User: A phenylalanine on a strand of the Essential recombination function protein lies under two helices of my minibinder. How do substitutions in the binder change the interface?

The target is: MKKIENTTEVKETKEETLKRLFLDNGLVKEDVYKDKRGFVIITRTGIDKIVSKQNITVAYEPVVMQKDWVVMRATATMKSGHKAKDVRNMMSFGEASDDNLMGGGKKFPVAMAEKRAMSRVVLKVAGFYEQGVFGQDEITD

The starting binder is: DDDDDDDDNLRYWEELLSGSDDDDESLLFALEMQSRLLRRAAKKSSNPDNIRDFIQYYRQLKADSDSPLYKAFFQQQIEDFERRLKRLQ

Co-folded model of the target and the binder:
């Protein structure tokens, strides 16, 4: 019997990784959908579940604060274990401008930038970002 | 009962994810959007602490990546922002 040694470690597929992440964070089918471009989207409720399940805290700081353009930095801390080494700190950024706000969101650019930054940093710290998953609030087209 | 709910979720997600041919497309889109955003913000920002934050952002991305190509891209962003920081100081 001939055995081909695979020198690459066994890796989960994208599908296997995402299913595990969905289950580990308590998501259900209604928390995840695919948009018209084929991007996998987690709903606002799904993002809230990730935050709660992983005990994530988020802090915000303004980067740009102009009438028609707001950029917010979000910093997330996730404690996934029992030791100091299990703490992750990540940052990400959210933007709101006349170019990427629609409807009623144009009245609240600070809130929209915060929501987009929060969505991005939560998905980043929880391991979804590298799988190309977006939050519902960060869809800009 | 709980097992049945999990099976329904997994079946749904398998169908939802089965058409995903290129997982790099979504990530590249996200990286490009963030890079444009941060370059624009750096031109408008007079606060060098923001530039330091941008550098740290790309350092984290570089450390988290397994791809030599993505690591090289993040390193170029780091160097570009370090040059911007020097001009502000």
């Amino acid at each position: 019997m001939k055995k081909i040694e695979n020198t690459t470690e066994v890796k989960e597929t994208k599908e296997e990784t995402l299913k595990r992440l969905f289950l580990d964070n308590g998501l259900v089918k209604e928390d995840v959908y695919k948009d018209k471009r084929g991007f996998v989207i987690i709903t606002r409720t799904g993002i809230d579940k990730i935050v709660s399940k992983q005990n994530i805290t988020v802090a915000y700081e303004p980067v740009v604060m102009q009438k028609d353009w707001v950029v917010m930095r979000a910093t997330a801390t996730m404690k996934s274990g029992h030791k100091a080494k299990d703490v992750r700190n990540m940052m990400s950024f959210g933007e709101a401008s006349d170019d990427n706000l629609m409807g009623g969101g144009k009245k609240f650019p600070v809130a929209m930038a915060e929501k987009r930054a929060m969505s991005r940093v939560v998905l980043k710290v929880a391991g979804f970002y590298e799988q190309g998953v977006f939050g519902q609030d960060e869809i800009t087209d | 009962d709980d097992d049945d709910d999990d099976d329904d979720n997994l079946r749904y997600w398998e169908e939802l994810l089965s058409g995903s041919d290129d997982d790099d497309e979504s990530l590249l889109f996200a990286l490009e959007m963030q890079s444009r955003l941060l370059r624009r913000a750096a031109k408008k920002s007079s606060n060098p602490d923001n530039i330091r934050d941008f550098i740290q952002y790309y350092r984290q991305l570089k450390a988290d990546s397994d791809s030599p190509l993505y690591k090289a891209f993040f390193q170029q962003q780091i160097e570009d922002f370090e040059r911007r920081l020097k001009r502000l100081q």

Advisor: That residue is target F93, touched by binder L37, L38, F54 and Y57. All structures and binding effects here are a model's plausible guesses, not measurements. Each design is compared with the reference, the best so far.

User: Does D23N/F54I make the binder less sticky?

Advisor: Yes, it is predicted to be far less sticky, with no reliable pose. Loop residue D23 loses its charge beside target K14, and helix 3 loses an aromatic ring against target V63 and F93. Either could matter.

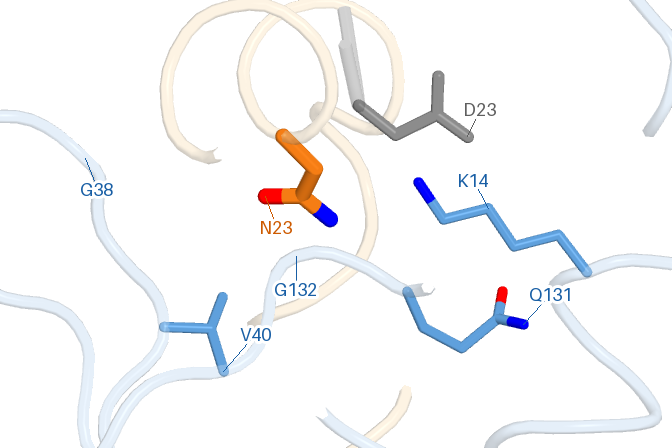
D23N near target K14, with the old side chain gray, the new one orange and target residues blue. Only one of the repeated predictions is pictured each time, with dashes for its possible hydrogen bonds; a bond that most other predictions lack is treated as absent in the text.

User: What is the expected outcome of L37F/A41V?

Advisor: Binding is likely impaired. In helix 2, F37 keeps the leucine's contacts and adds target G94, while V41 reaches target W69 and V71. But binder Q34 loses its hydrogen bond to the target F93 backbone, so the added bulk may displace the helix.

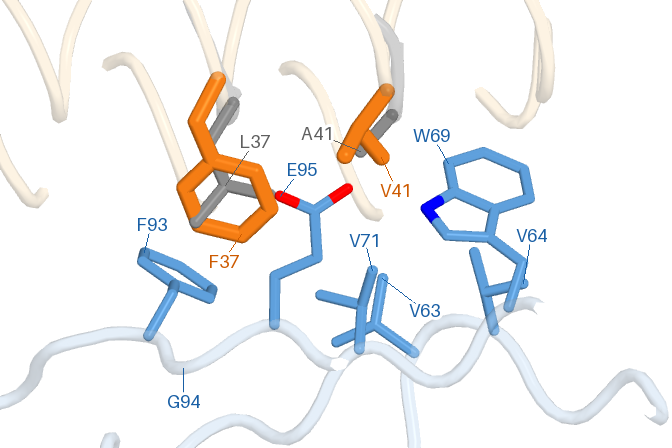
L37F/A41V beside target W69, V71 and F93.

User: What happens with Q34W/L37V/N50M/Y57W?

Advisor: Predicted binding drops sharply, and no dependable pose emerges. Three of the replaced residues contact target F93, so this patch may tolerate little reshaping.

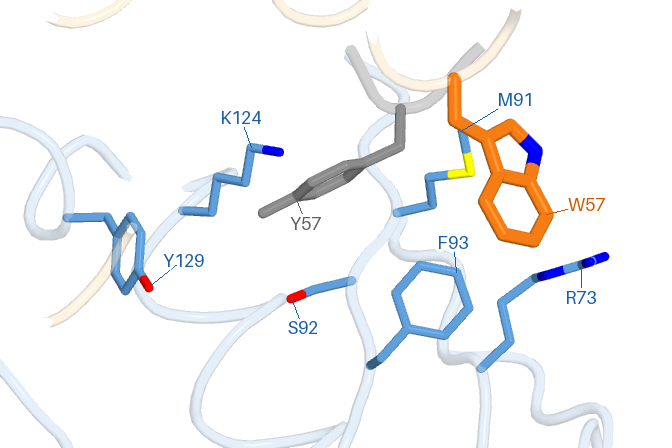
Y57W near target M91 and F93.

User: Does R40I/N50W/D53E/Y57W bind more tightly?

Advisor: No, far less tightly in the prediction. W50 spreads across the target's strands and E53 retains the salt bridge to target R73. However, I40 cannot pair with target E95, and W57 leaves target M91 and F93 for K124 and Y129.

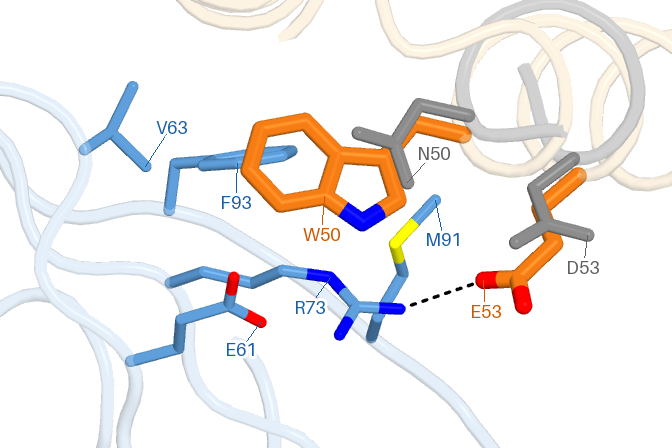
N50W/D53E near target V63, R73 and F93, with the old binder laid onto the new pose.

User: Is L10F/L16I/L27R/Q56Y a gain in affinity?

Advisor: No, predicted affinity falls. F10 and Y56 keep their partners, and R27 hydrogen-bonds to the backbone of target Y129 and E130. In helix 1, I16 keeps its backbone bond to target K34 but fits less fully against K34 and V40, perhaps because it branches nearer the backbone.

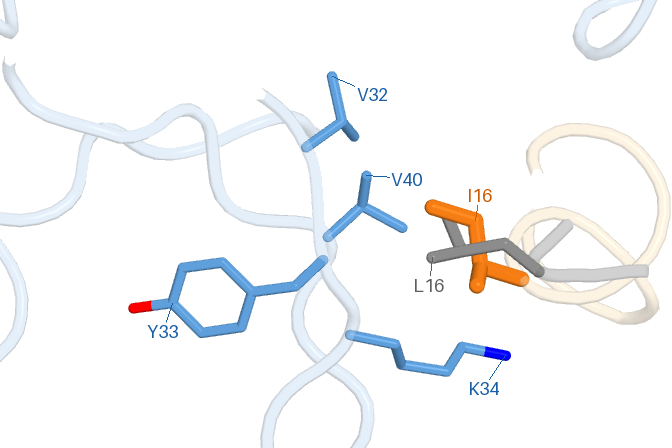
L16I beside target V32, Y33, K34 and V40.

User: Is W13F/E14N/L17I/N50V less sticky?

Advisor: Yes, much less, as modelled. F13 gives up target K19 and K29, and N14 reduces the salt bridge with target K19 to a hydrogen bond. Although I17 gains neighbours and V50 still touches target V63, binder L37 slips off target V71 and F93. No one substitution can be blamed.

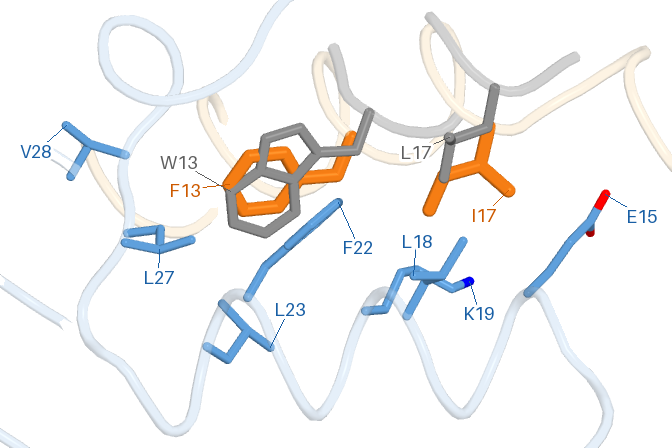
W13F/L17I around target K19, F22 and L23.

User: What should I expect from L16K/L37P/A41G/F54L?

Advisor: Binding is likely badly impaired, with no trustworthy pose. Proline and glycine probably destabilize helix 2, while K16 puts a charge where leucine meets target V32 and V40, and L54 removes a ring beside target F93.

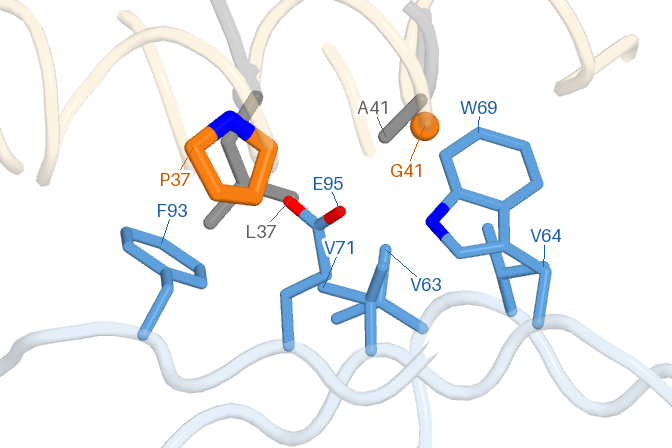
L37P/A41G near target V71 and F93, with the variant laid onto the earlier design's pose.

User: What does D6S/D8M/L27E/Q34E do to binding?

Advisor: It is predicted to decrease greatly, leaving the pose uncertain. Binder D6 and D8 hardly engage the target, so helix 2 is the likelier cause: E27 brings a negative charge toward target E130, and E34 lacks the amide that can donate a bond to the target F93 backbone.

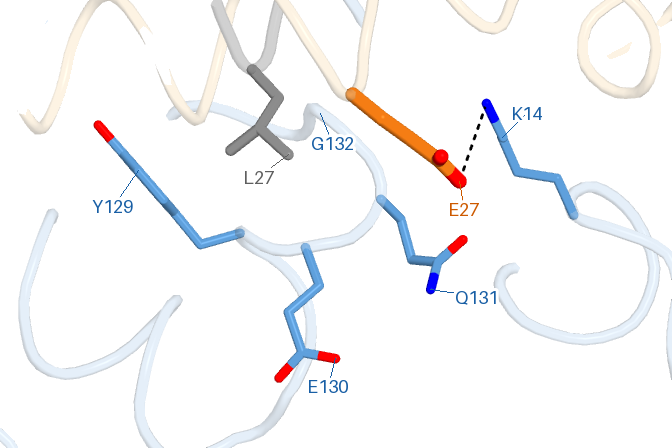
L27E near target Y129 and E130.

User: Is N9W/E14M a tighter binder?

Advisor: No, it is predicted to be far weaker, and its placement is unresolved. Binder N9 hydrogen-bonds to the target K29 backbone and E14 pairs with target K19. Hydrophobic replacements presumably forfeit both polar anchors.

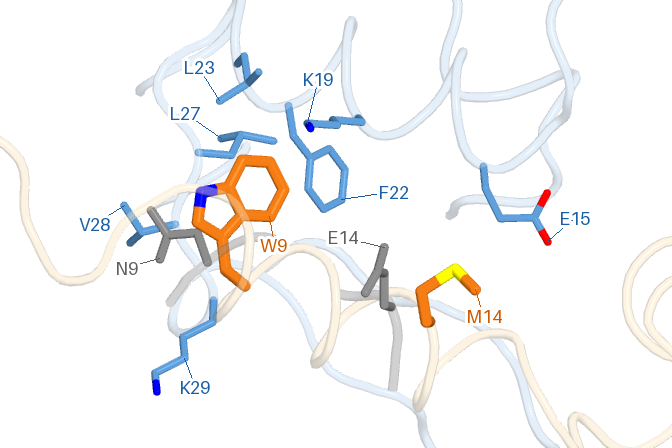
N9W/E14M near target K19, V28 and K29.

User: Does S26Q/Q60E gain affinity?

Advisor: Yes, predicted affinity improves greatly, and this becomes the reference. In helix 2, the longer Q26 hydrogen-bonds to the backbone of target V40 and G132. In helix 3, E60 forms a salt bridge with target K124 and bonds to the target M91 backbone. Both plausibly help, despite binder R40 losing its salt bridge to target E95.

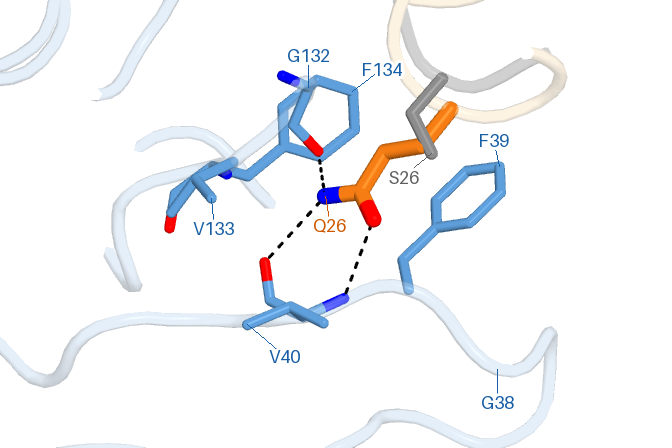
S26Q among target F39, V40 and G132.

User: Does D21S/Q34E make that reference less sticky?

Advisor: Yes, far less sticky by prediction. Loop residue S21 lets go of the target K14 and E15 backbone. E34 pairs with target K124 but abandons hydrogen bonds to target F93 and R120, and binder Q26 loses both backbone bonds. The new salt bridge apparently cannot compensate.

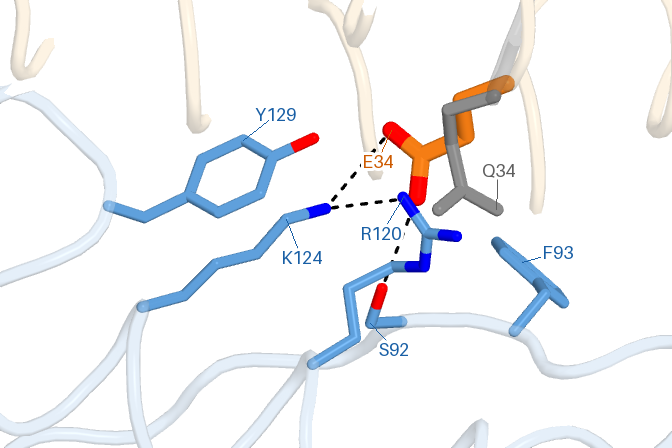
Q34E near target F93, R120 and K124.

User: What is the outlook for L17V/Q26L/F29R/Y57V?

Advisor: Binding is likely severely impaired. V17 keeps its neighbours, but the L26 side chain cannot hydrogen-bond, R29 loses target F134, and the small V57 lacks the hydroxyl that bonds to target Y129.

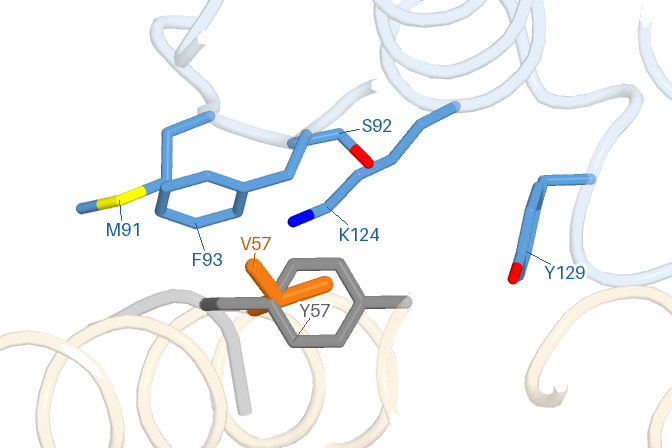
Y57V near target M91, F93 and Y129.

User: What happens to binding with E14H/D64S?

Advisor: Computed binding falls steeply. H14 trades the salt bridge with target K19 for a hydrogen bond to target E15, and S64 in helix 3 gives up one with target R88. Binder Q26 also loses its backbone bonds. The two charge pairs seem to outweigh nearby repulsions, such as binder D64 with target E130.

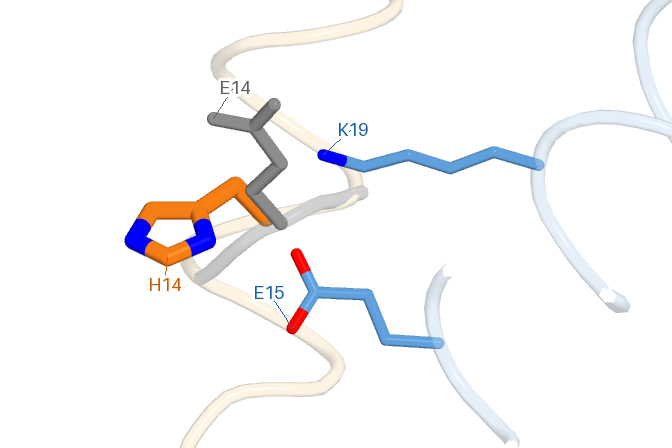
E14H beside target E15 and K19.

User: Does W13F/S20V/M33K/L69V bind more tightly than the reference?

Advisor: Yes, it is predicted to bind more tightly and becomes the reference, retaining S26Q/Q60E. F13 sits against target F22, L23, V28 and V32, while V20 adds a backbone bond to target K14. K33 bonds to the target E138 backbone despite the like charge of target R120, and V69 makes no lasting contact. Credit cannot be divided, and W13F also appears in an earlier, weaker design.

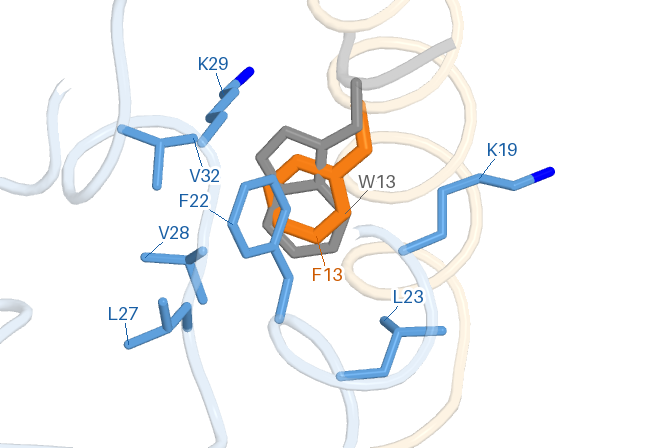
W13F among target F22, L23, V28 and V32.

User: Is L16Y/V20R/A30E/F54M an affinity gain?

Advisor: No, predicted affinity drops heavily, without a credible pose. R20 brings positive charge toward target K14, and E30 puts an acid where alanine nestles against target Y129 and F134. Y16 and M54 also reshape hydrophobic contacts, so the cause is unclear.

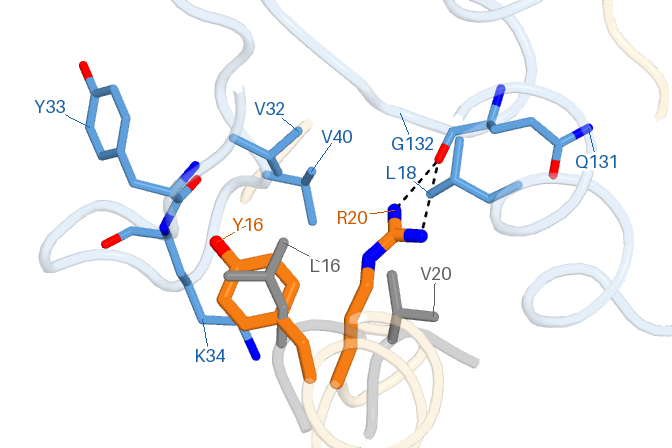
L16Y/V20R near target L18, V32, Y33 and K34.

User: Is L17V/A30M/R40K/E60P less sticky?

Advisor: Yes, it is expected to be much less sticky. V17, M30 and K40 retain their partners, but P60 loses the salt bridge to target K124 and the bond to target M91. Proline may also distort helix 3.

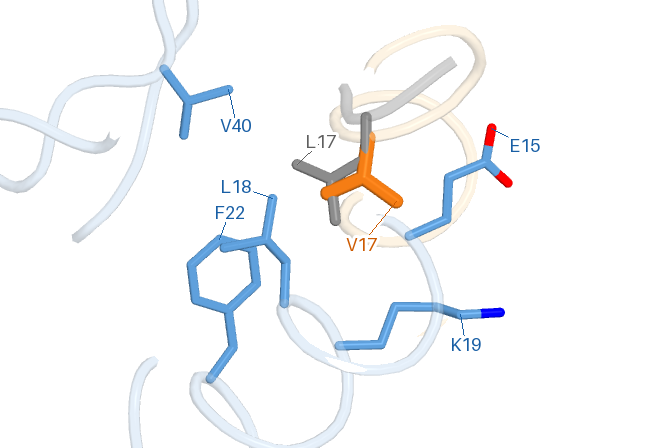
L17V near target L18, K19 and F22.

User: What outcome is expected for Q26L/L27S/A41V/Y57D?

Advisor: Binding is likely strongly impaired. L26 again loses the bonds to target V40 and G132. S27 bonds to target G132 and V41 reaches target F93, but D57 leaves F93 and Y129 while pairing with target K124. That charge pair seems insufficient to offset the losses.

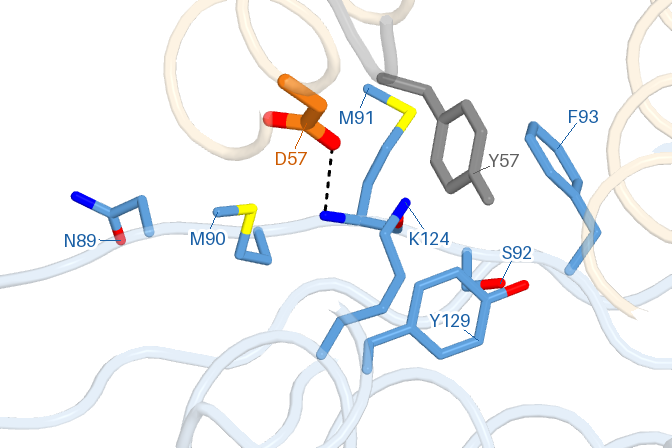
Y57D near target M91, F93 and K124.

User: Which design is best overall, and what does this target want?

Advisor: The best carries W13F/S20V/S26Q/M33K/Q60E/L69V and is predicted to bind far better than the start, with a confidently modelled interface.

Its sequence is: DDDDDDDDNLRYFEELLSGVDDDDEQLLFALEKQSRLLRRAAKKSSNPDNIRDFIQYYRELKADSDSPVYKAFFQQQIEDFERRLKRLQ

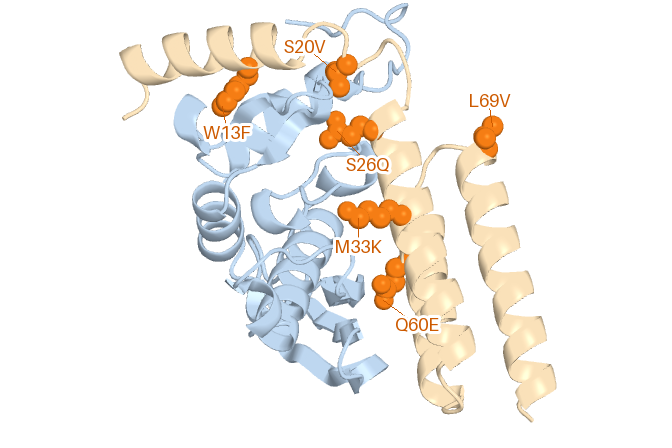
The final complex, with the target pale blue, the binder pale orange and side chains that differ from the start as orange spheres.

Because substitutions come in groups, preferences at single positions are inferences. The predictions favor hydrophobic cover for target F93 from binder L37, L38, F54 and Y57. They also favor an aromatic at binder position 13 and leucines at 16 and 17, against the target surface around F22 and V32, with binder F29 and a small A30 against target F134.

Around these patches, the predictions favor binder glutamines at 26 and 34 to hydrogen-bond with the target backbone, and acids at binder positions 14, 53, 60 and 64 to meet target K19, R73, K124 and R88. They disfavor helix prolines, extra bulk around binder positions 37 and 41, replacing binder Y57, and trading polar anchors for hydrophobic side chains.